Tuning a nanobody against a phage repressor

The starting design is a nanobody modelled against a phage repressor from Aurantimonas sp. 22II-16-19i, possibly a single domain of that protein. All structures and effects on binding here are a prediction model's informed guesses, not measurements.

Target: MDVQASAGSGRIAHSETVDAFVAFQEAFLRSIGVNPAFGTILPVSGDSMYPTLSDQDQVLIDTSIDHVVDNALYAVVYSDLVLVKRVQLMRDGSIILSSDNKSAGYVDERVEPHELPSLHIVGRVKAHLRYM

Starting nanobody: QVQLQESGGGLVQPGGSLRLSCAASGFTASGNLMRWYRQAPGEEREFVAFIITGLGITNYADSVKGRFTISRDNGKNTLYLQMNSLKPEDTAVYFCVAPEGLLSKSWGQGTQVTVSS

Structure prediction before any mutation:
């Protein structure tokens, strides 16, 4: 299953936790060209994007994007679900939300042009952090 | 078509509080991603906060962290911005922003917040 929000993994509106961790996140964001005000980290749940992403990876998303790069990795909202998917742009105006894990039976989701108002890009995945 | 109506702006003294509301209607009213922006006279529009309701995720510009709280009423398609400890530099027109298409955004008309003694 794709990235899903939970109360235990949500963001805190004010600074909490270790100051050194906060400083690392912001410096890392700037190093890859992401303004910290528009970057955020989401936990990955499930294996639908394996081997690109593993369960419990964290993804950094840039929410300031203004275009879709075909076949790139995005956090999306679709039918009130937040998912991490590869987004493929079709010539007929439809969009394929693709799972990278092909061996586990995940099925690509085709979003028809009339359904596009229910699909929104949250941001582009720019990096991931994997626990060792 | 998404329609957004902000309210709750006004004149307030430094240190005061205001709560902005944004009533959303139209096709994207069920979406999880909502934002607040602001624009002071002669300035570019500035990000203030976003909320991804399905994830319980919020994020804030550094200038407002710890003072502002973004929230959404699940049953009423209403976005809120609670603004506490207001400062003169918070003076701006505040805009509610919703997704309209894949990347496009719909903007409200704005509500004026003025912080002065």
């Amino acid at each position: 299953m794709d990235v899903q929000a939970s109360a235990g993994s949500g963001r805190i509106a004010h600074s909490e936790t270790v100051d050194a961790f906060v400083a690392f996140q912001e410096a890392f964001l700037r190093s890859i060209g992401v303004n910290p005000a528009f970057g955020t980290i989401l936990p990955v749940s499930g294996d639908s994007m394996y081997p690109t992403l593993s369960d419990q990876d964290q993804v950094l998303i840039d929410t300031s994007i203004d275009h879709v790069v075909d076949n790139a990795l995005y956090a999306v909202v679709y039918s009130d679900l937040v998912l991490v998917k590869r987004v493929q742009l079709m010539r007929d105006g439809s969009i394929i939300l693709s799972s990278d894990n092909k061996s586990a039976g995940y099925v690509d989701e085709r979003v028809e042009p009339h359904e596009l108002p229910s699909l929104h890009i949250v941001g582009r995945v720019k990096a991931h952090l994997r626990y060792m | 078509q998404v329609q957004l109506q902000e309210s709750g702006g006004g004149l307030v003294q430094p240190g005061g509080s205001l709560r902005l509301s944004c009533a959303a209607s139209g096709f994207t009213a069920s979406g999880n991603l909502m934002r607040w922006y602001r624009q002071a006279p002669g300035e570019e529009r500035e990000f203030v906060a976003f909320i991804i309701t399905g994830l319980g995720i919020t994020n804030y510009a550094d200038s407002v962290k710890g003072r502002f709280t973004i929230s959404r009423d699940n049953g009423k398609n209403t976005l809120y911005l609670q603004m506490n400890s207001l400062k003169p530099e918070d003076t701006a027109v505040y805009f509610c922003v919703a997704p309209e298409g894949l990347l496009s955004k719909s903007w409200g008309q704005g509500t004026q917040v003025t912080v002065s003694s």

Numbering is sequential along each chain, not by an antibody scheme. The nanobody's CDR3 loop lies along the target strand from Leu119 to Ile121, with Leu102 and Leu103 against nearby side chains. CDR2 covers target Thr40, Leu42 and Val82, framework Phe47 rests on target Ala37 and Phe38, and CDR1 touches target Asp80.

Each step makes substitutions in the parent, the best design so far, which stays until a variant outranks it.

What does G31L do in CDR1? Prediction: it ranks lower. Gly31 has no steady target contact, and with leucine the complex cannot be modelled confidently. The loop may need glycine's flexibility or small size.

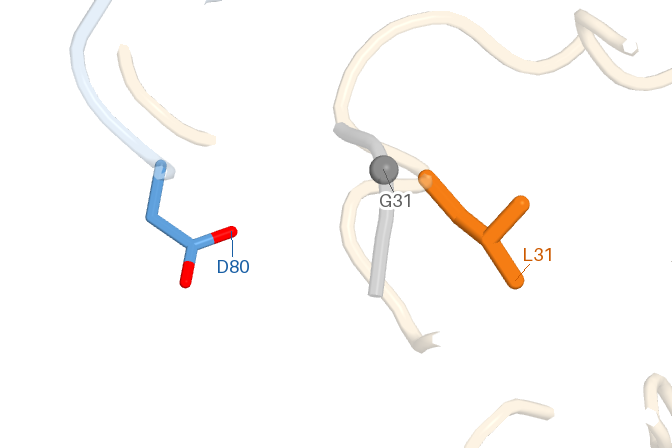
G31L near target Asp80, with the old side chain gray, the new one orange and target residues blue. Each close-up shows one of several predicted models, with close polar atoms joined by dashes; the text goes by what most predictions agree on, which may be fewer bonds.

How does G101N/L103D fare in CDR3? Prediction: it scores below the parent. Gly101's backbone hydrogen-bonds to target His120, and Leu103 packs against target Ile65, Asp66, His67, Val68 and Ile121. The variant's placement is uncertain. A carboxylate probably suits this partly greasy site poorly, though either substitution could be responsible.

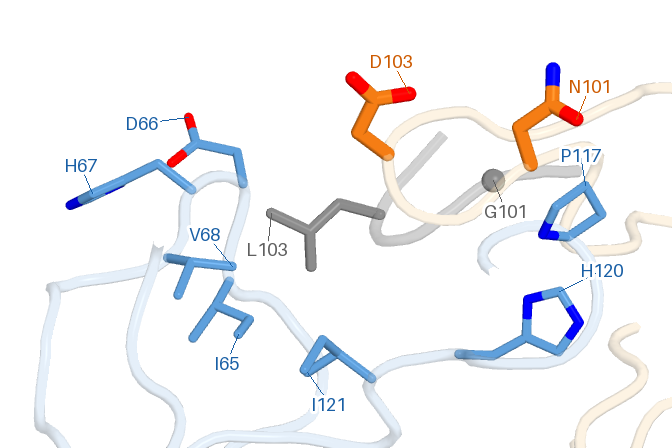
G101N/L103D overlaid on the parent's pose, by target Ile65, Asp66 and His120.

What about L55I, in CDR2? Prediction: the variant ranks lower. Leu55 leans on target Val82, while isoleucine yields no reliable pose. It is similarly hydrophobic but branches nearer the backbone, so shape may matter.

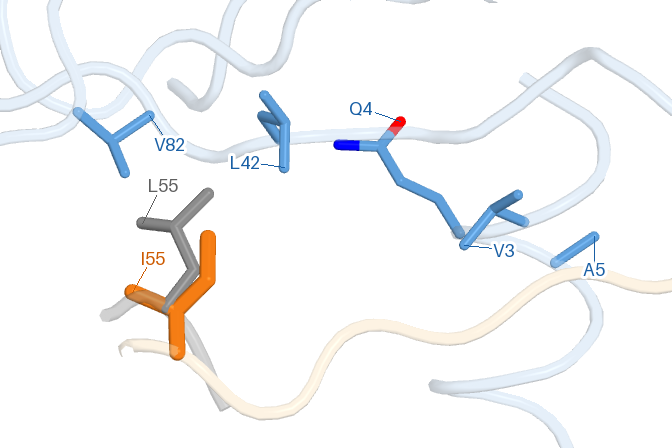
L55I near target Leu42 and Val82.

And L55F at the same position? Prediction: it scores far above the parent and replaces it. The pose shifts, and Phe55 keeps target Val82 while adding Leu42 and Pro43. A broad ring seems to span this nonpolar patch better than either branched chain.

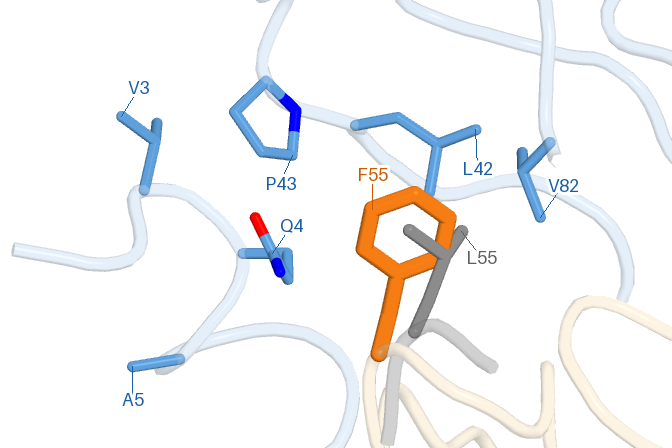
L55F with target Leu42, Pro43 and Val82.

What happens with L102I in CDR3? Prediction: it ranks much lower. Leu102 packs against target Val68, Leu119 and Ile121 and pairs its backbone with Ile121. Isoleucine adds a backbone bond to Leu119 but trades packing on Val68 and Ile121 for Ile95. Extra hydrogen bonding does not guarantee a gain.

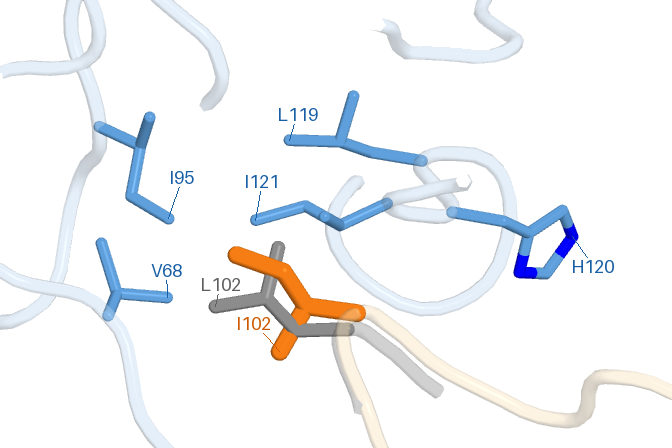
L102I among target Val68, Ile95, Leu119 and Ile121.

How does G31K do in CDR1? Prediction: it falls below the parent. Gly31 now grazes target Val77, Val82 and Val122. Lysine settles against Val82, but nanobody Leu33 loses target Thr63. As with leucine, added bulk may disturb the loop.

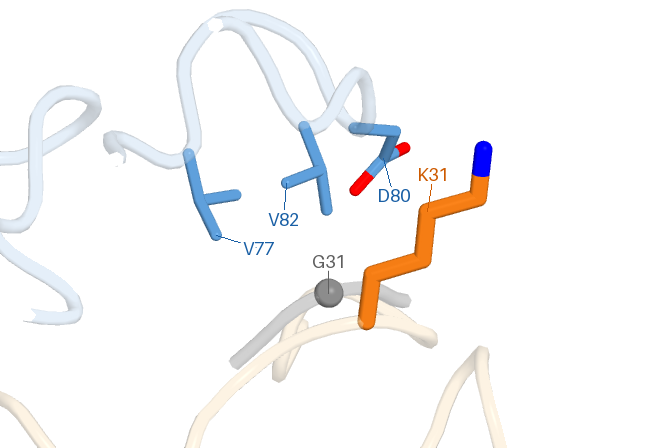
G31K near target Val77, Asp80 and Val82.

What follows from P99K in CDR3? Prediction: a much lower rank. Pro99 rests against target His120, and the lysine variant has no dependable pose. Proline's rigid ring may both supply packing and hold the loop in shape.

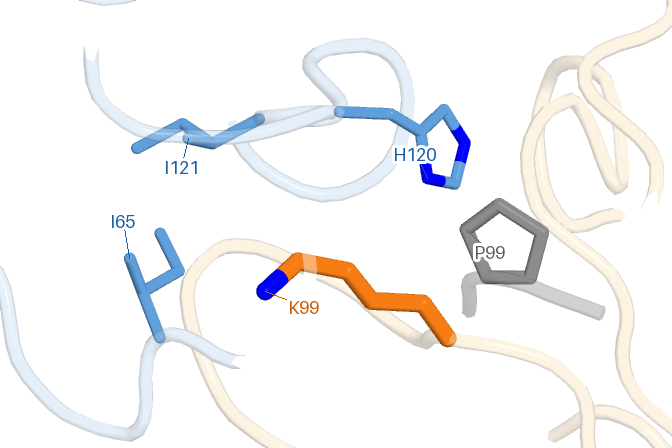
P99K beside target Ile65, His120 and Ile121.

Where does L33I/F50L, spanning CDR1 and CDR2, land? Prediction: far below the parent. Leu33 touches target Thr63, and Phe50 covers target Phe38 and Thr40. The variant cannot be placed with confidence. Losing the ring may leave a gap, but the two effects cannot be separated.

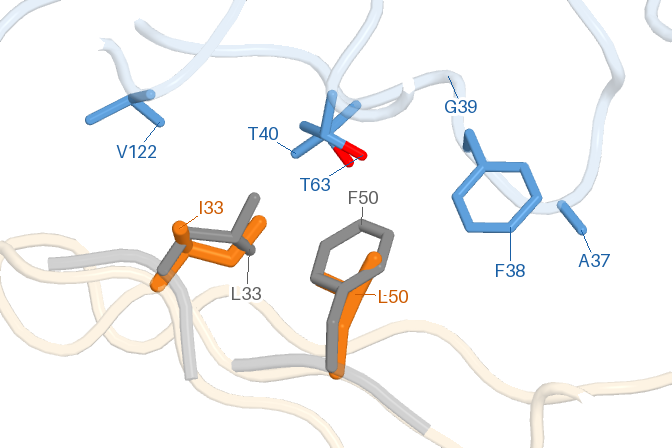
L33I/F50L near target Phe38, Thr40 and Thr63.

What does G54A/L102I, in CDR2 and CDR3, bring? Prediction: it ranks much lower. Ala54 brushes target Val82, where glycine had no steady contact. Ile102 shifts its packing to target Leu116 and adds a hydrogen bond to His120. Nanobody Leu33 loses Thr63, and framework Lys65 loses its salt bridge to target Glu26. L102I alone already fares poorly in this parent, so alanine's role is unclear.

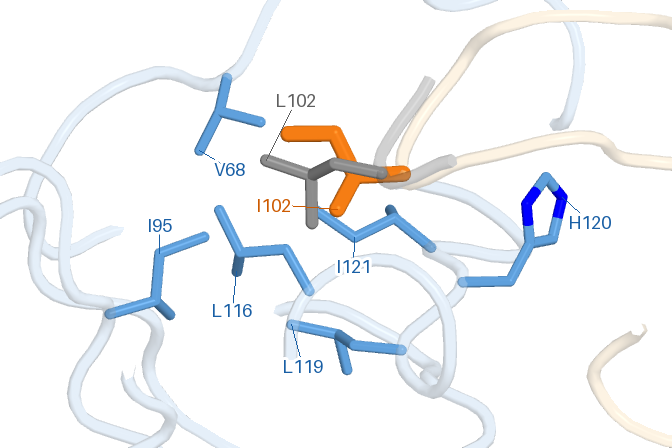
The L102I part of G54A/L102I, near target Val68, Leu116 and His120.

And L102I/K105Y, both in CDR3? Prediction: it scores far below the parent. Unlike lysine, Tyr105 packs against and hydrogen-bonds to target His120. Ile102 gains backbone bonds but gives up packing on target Val68 and Ile121. Nanobody Asn59 stops packing on target Ala37, and the Glu26 salt bridge goes. Local gains may come at the expense of distant contacts.

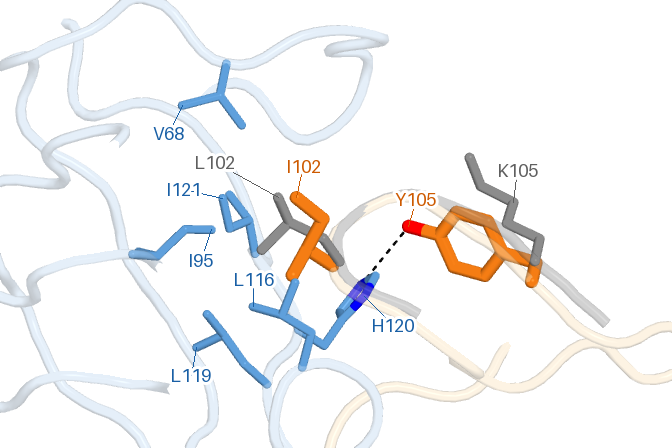
L102I/K105Y with target Leu116, Leu119 and His120.

What does L103Y do in CDR3? Prediction: the rank drops sharply. Leucine nestles between the target's Ile65 to Val68 loop and Ile121, whereas tyrosine gives no trustworthy pose. The site may be too tight for a large ring with a polar tip.

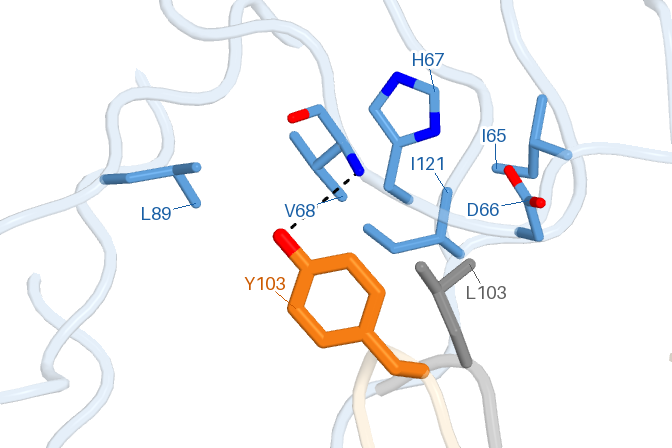
L103Y by target Ile65, His67, Val68 and Ile121.

How about T28H/I57Y, in CDR1 and CDR2? Prediction: it ranks far lower. In the parent, Thr28 touches target Asp80 and Ile57 touches target Thr40. With bulkier rings at both positions the pose becomes uncertain, and either might crowd the interface.

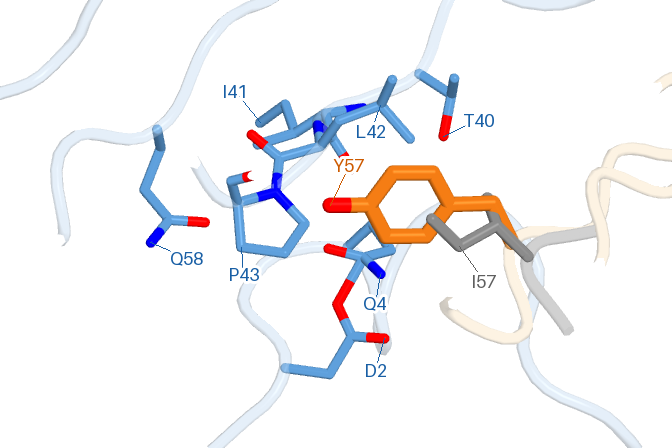
The I57Y part of T28H/I57Y, overlaid on the parent's pose near target Thr40 and Leu42.

What comes of T58H in CDR2? Prediction: it scores below the parent. Neither threonine nor histidine steadily touches the target, yet nanobody Leu33 loses target Thr63. Any effect appears indirect, and the contacts do not explain it.

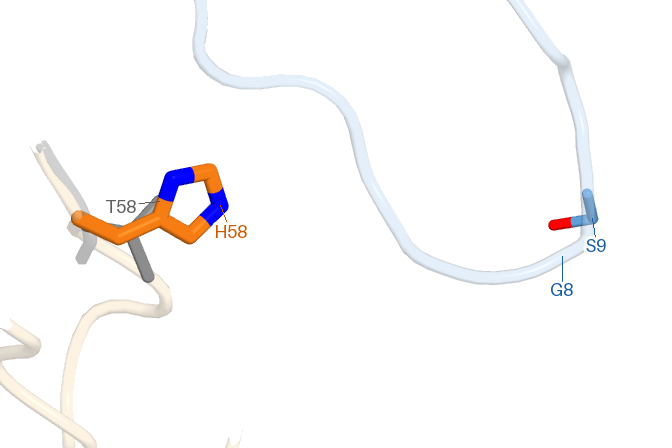
T58H with target Gly8 and Ser9.

How does F50Y/L103I, in CDR2 and CDR3, compare? Prediction: it ranks much lower. Tyr50 keeps target Phe38 but exchanges Thr40 for Thr63, and nanobody Ile57 also leaves Thr40. Ile103 retains leucine's partners except target Val68. Either the added hydroxyl or the altered branching could loosen the fit.

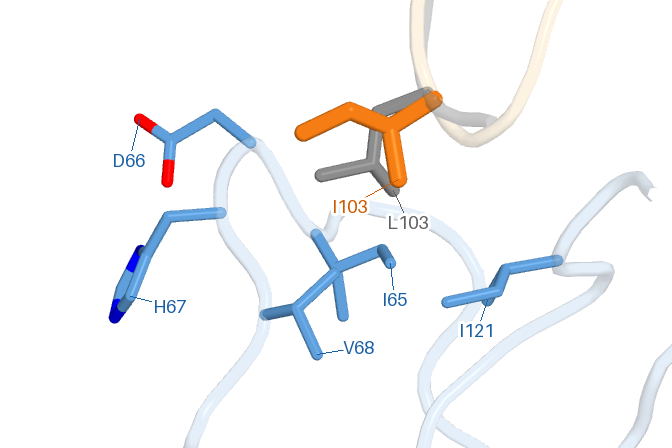
The L103I part of F50Y/L103I, by target Ile65, Val68 and Ile121.

What does A29I/L33F do in CDR1? Prediction: it ranks higher and becomes the parent. Phe33 keeps target Thr63 and reaches Val122, although nanobody Arg35 loses a hydrogen bond to Thr63's backbone. Position 29 has no steady contact before or after. The ring's wider hydrophobic coverage is a plausible cause, but Ile29 could help by shaping the loop.

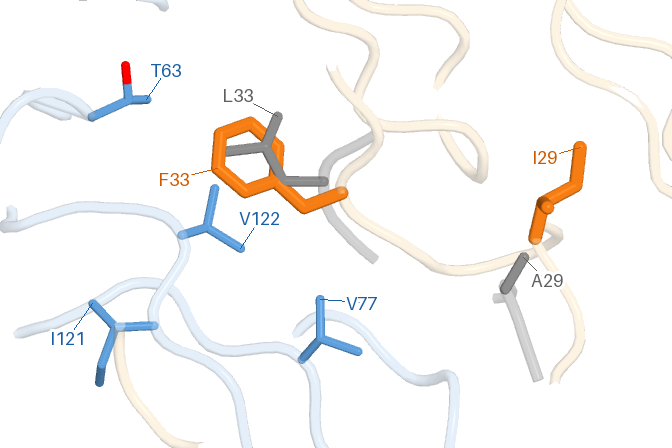
A29I/L33F near target Thr63, Val77 and Val122.

And I57H/G101Q, in CDR2 and CDR3? Prediction: it scores far below the parent. His57 touches target Leu42 instead of Thr40, and nanobody Ile52 also meets Leu42. Gln101 lies against target Leu116, while the backbone bond to His120 passes from position 101 to nanobody Glu100. Both loops seem to reseat less favorably, with neither substitution singled out.

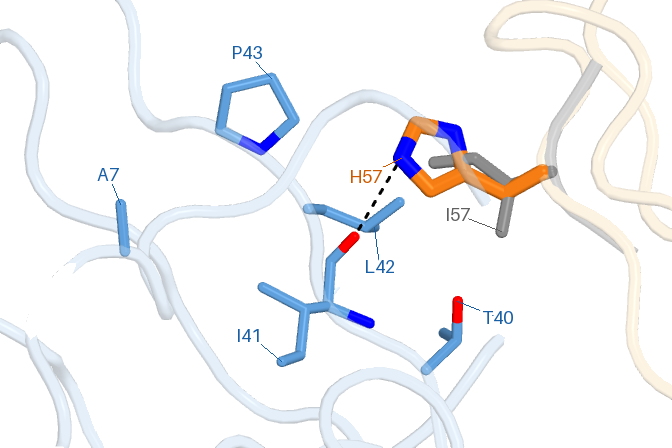
The I57H part of I57H/G101Q, near target Thr40 and Leu42.

What does L102I do in CDR3 of this parent? Prediction: it ranks about level, and the parent stays. Leu102 here packs against target Ile95, Leu119 and Ile121. Isoleucine swaps Leu119 for Leu116, keeps the other two and adds a backbone bond to Leu119. Packing on Ile121 survives, unlike in the earlier Ile102 variants, which may explain the tolerance.

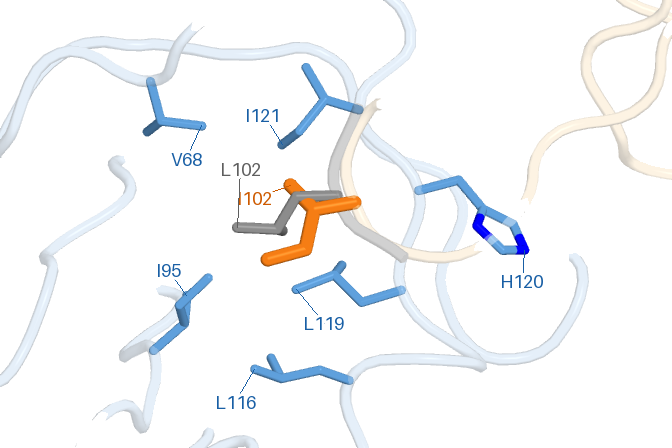
L102I among target Ile95, Leu116, Leu119 and Ile121.

Where does F33V/F50I, in CDR1 and CDR2, fall? Prediction: it ranks far lower. Val33 keeps target Val122 but loses Thr63, while Ile50 keeps Thr63 but loses Phe38 and Thr40. Nanobody Ile57 also leaves Thr40, though Ile52 gains target Leu42. The smaller side chains together apparently cover too little surface.

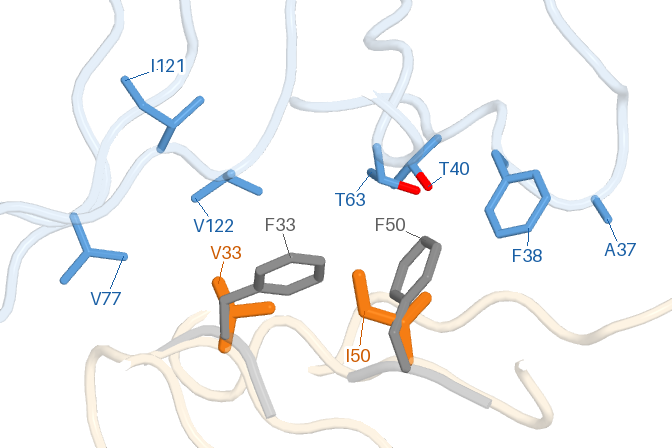
F33V/F50I near target Phe38, Thr40, Thr63 and Val122.

The best design overall carries A29I/L33F/L55F. It ranks far above the start, and its predicted interface is moderately confident.

Final nanobody: QVQLQESGGGLVQPGGSLRLSCAASGFTISGNFMRWYRQAPGEEREFVAFIITGFGITNYADSVKGRFTISRDNGKNTLYLQMNSLKPEDTAVYFCVAPEGLLSKSWGQGTQVTVSS

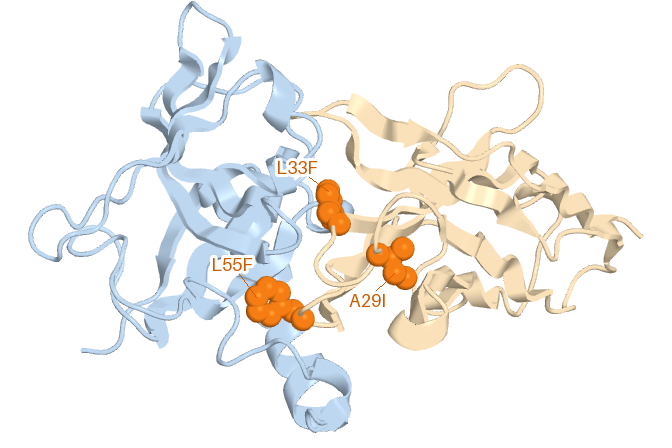
The final complex, target pale blue and nanobody pale orange, with side chains that differ from the start as orange spheres.

For this target, the predictions favor broad hydrophobic coverage beside a backbone-paired CDR3. The clearest gain is nanobody Phe55 over target Leu42, Pro43 and Val82. They also favor Phe33 on target Thr63 and Val122, introduced together with Ile29, and keeping Phe50 and Ile57 around target Thr40, though these were only changed in pairs. Nanobody Phe47, Asn59 and Lys65 complete the modelled interface around target Ala37 and Glu26, but were never varied.

In CDR3, the predictions favor Pro99 and Gly101 against target His120, Leu102 packing and pairing with Ile121, and Leu103 against the Ile65 to Val68 loop. They argue against bulk at nanobody position 31, isoleucine at 55, histidine at 58, lysine at 99 and tyrosine at 103. Isoleucine at 102 is neutral at best, and costly in the variants where its packing on target Ile121 is lost.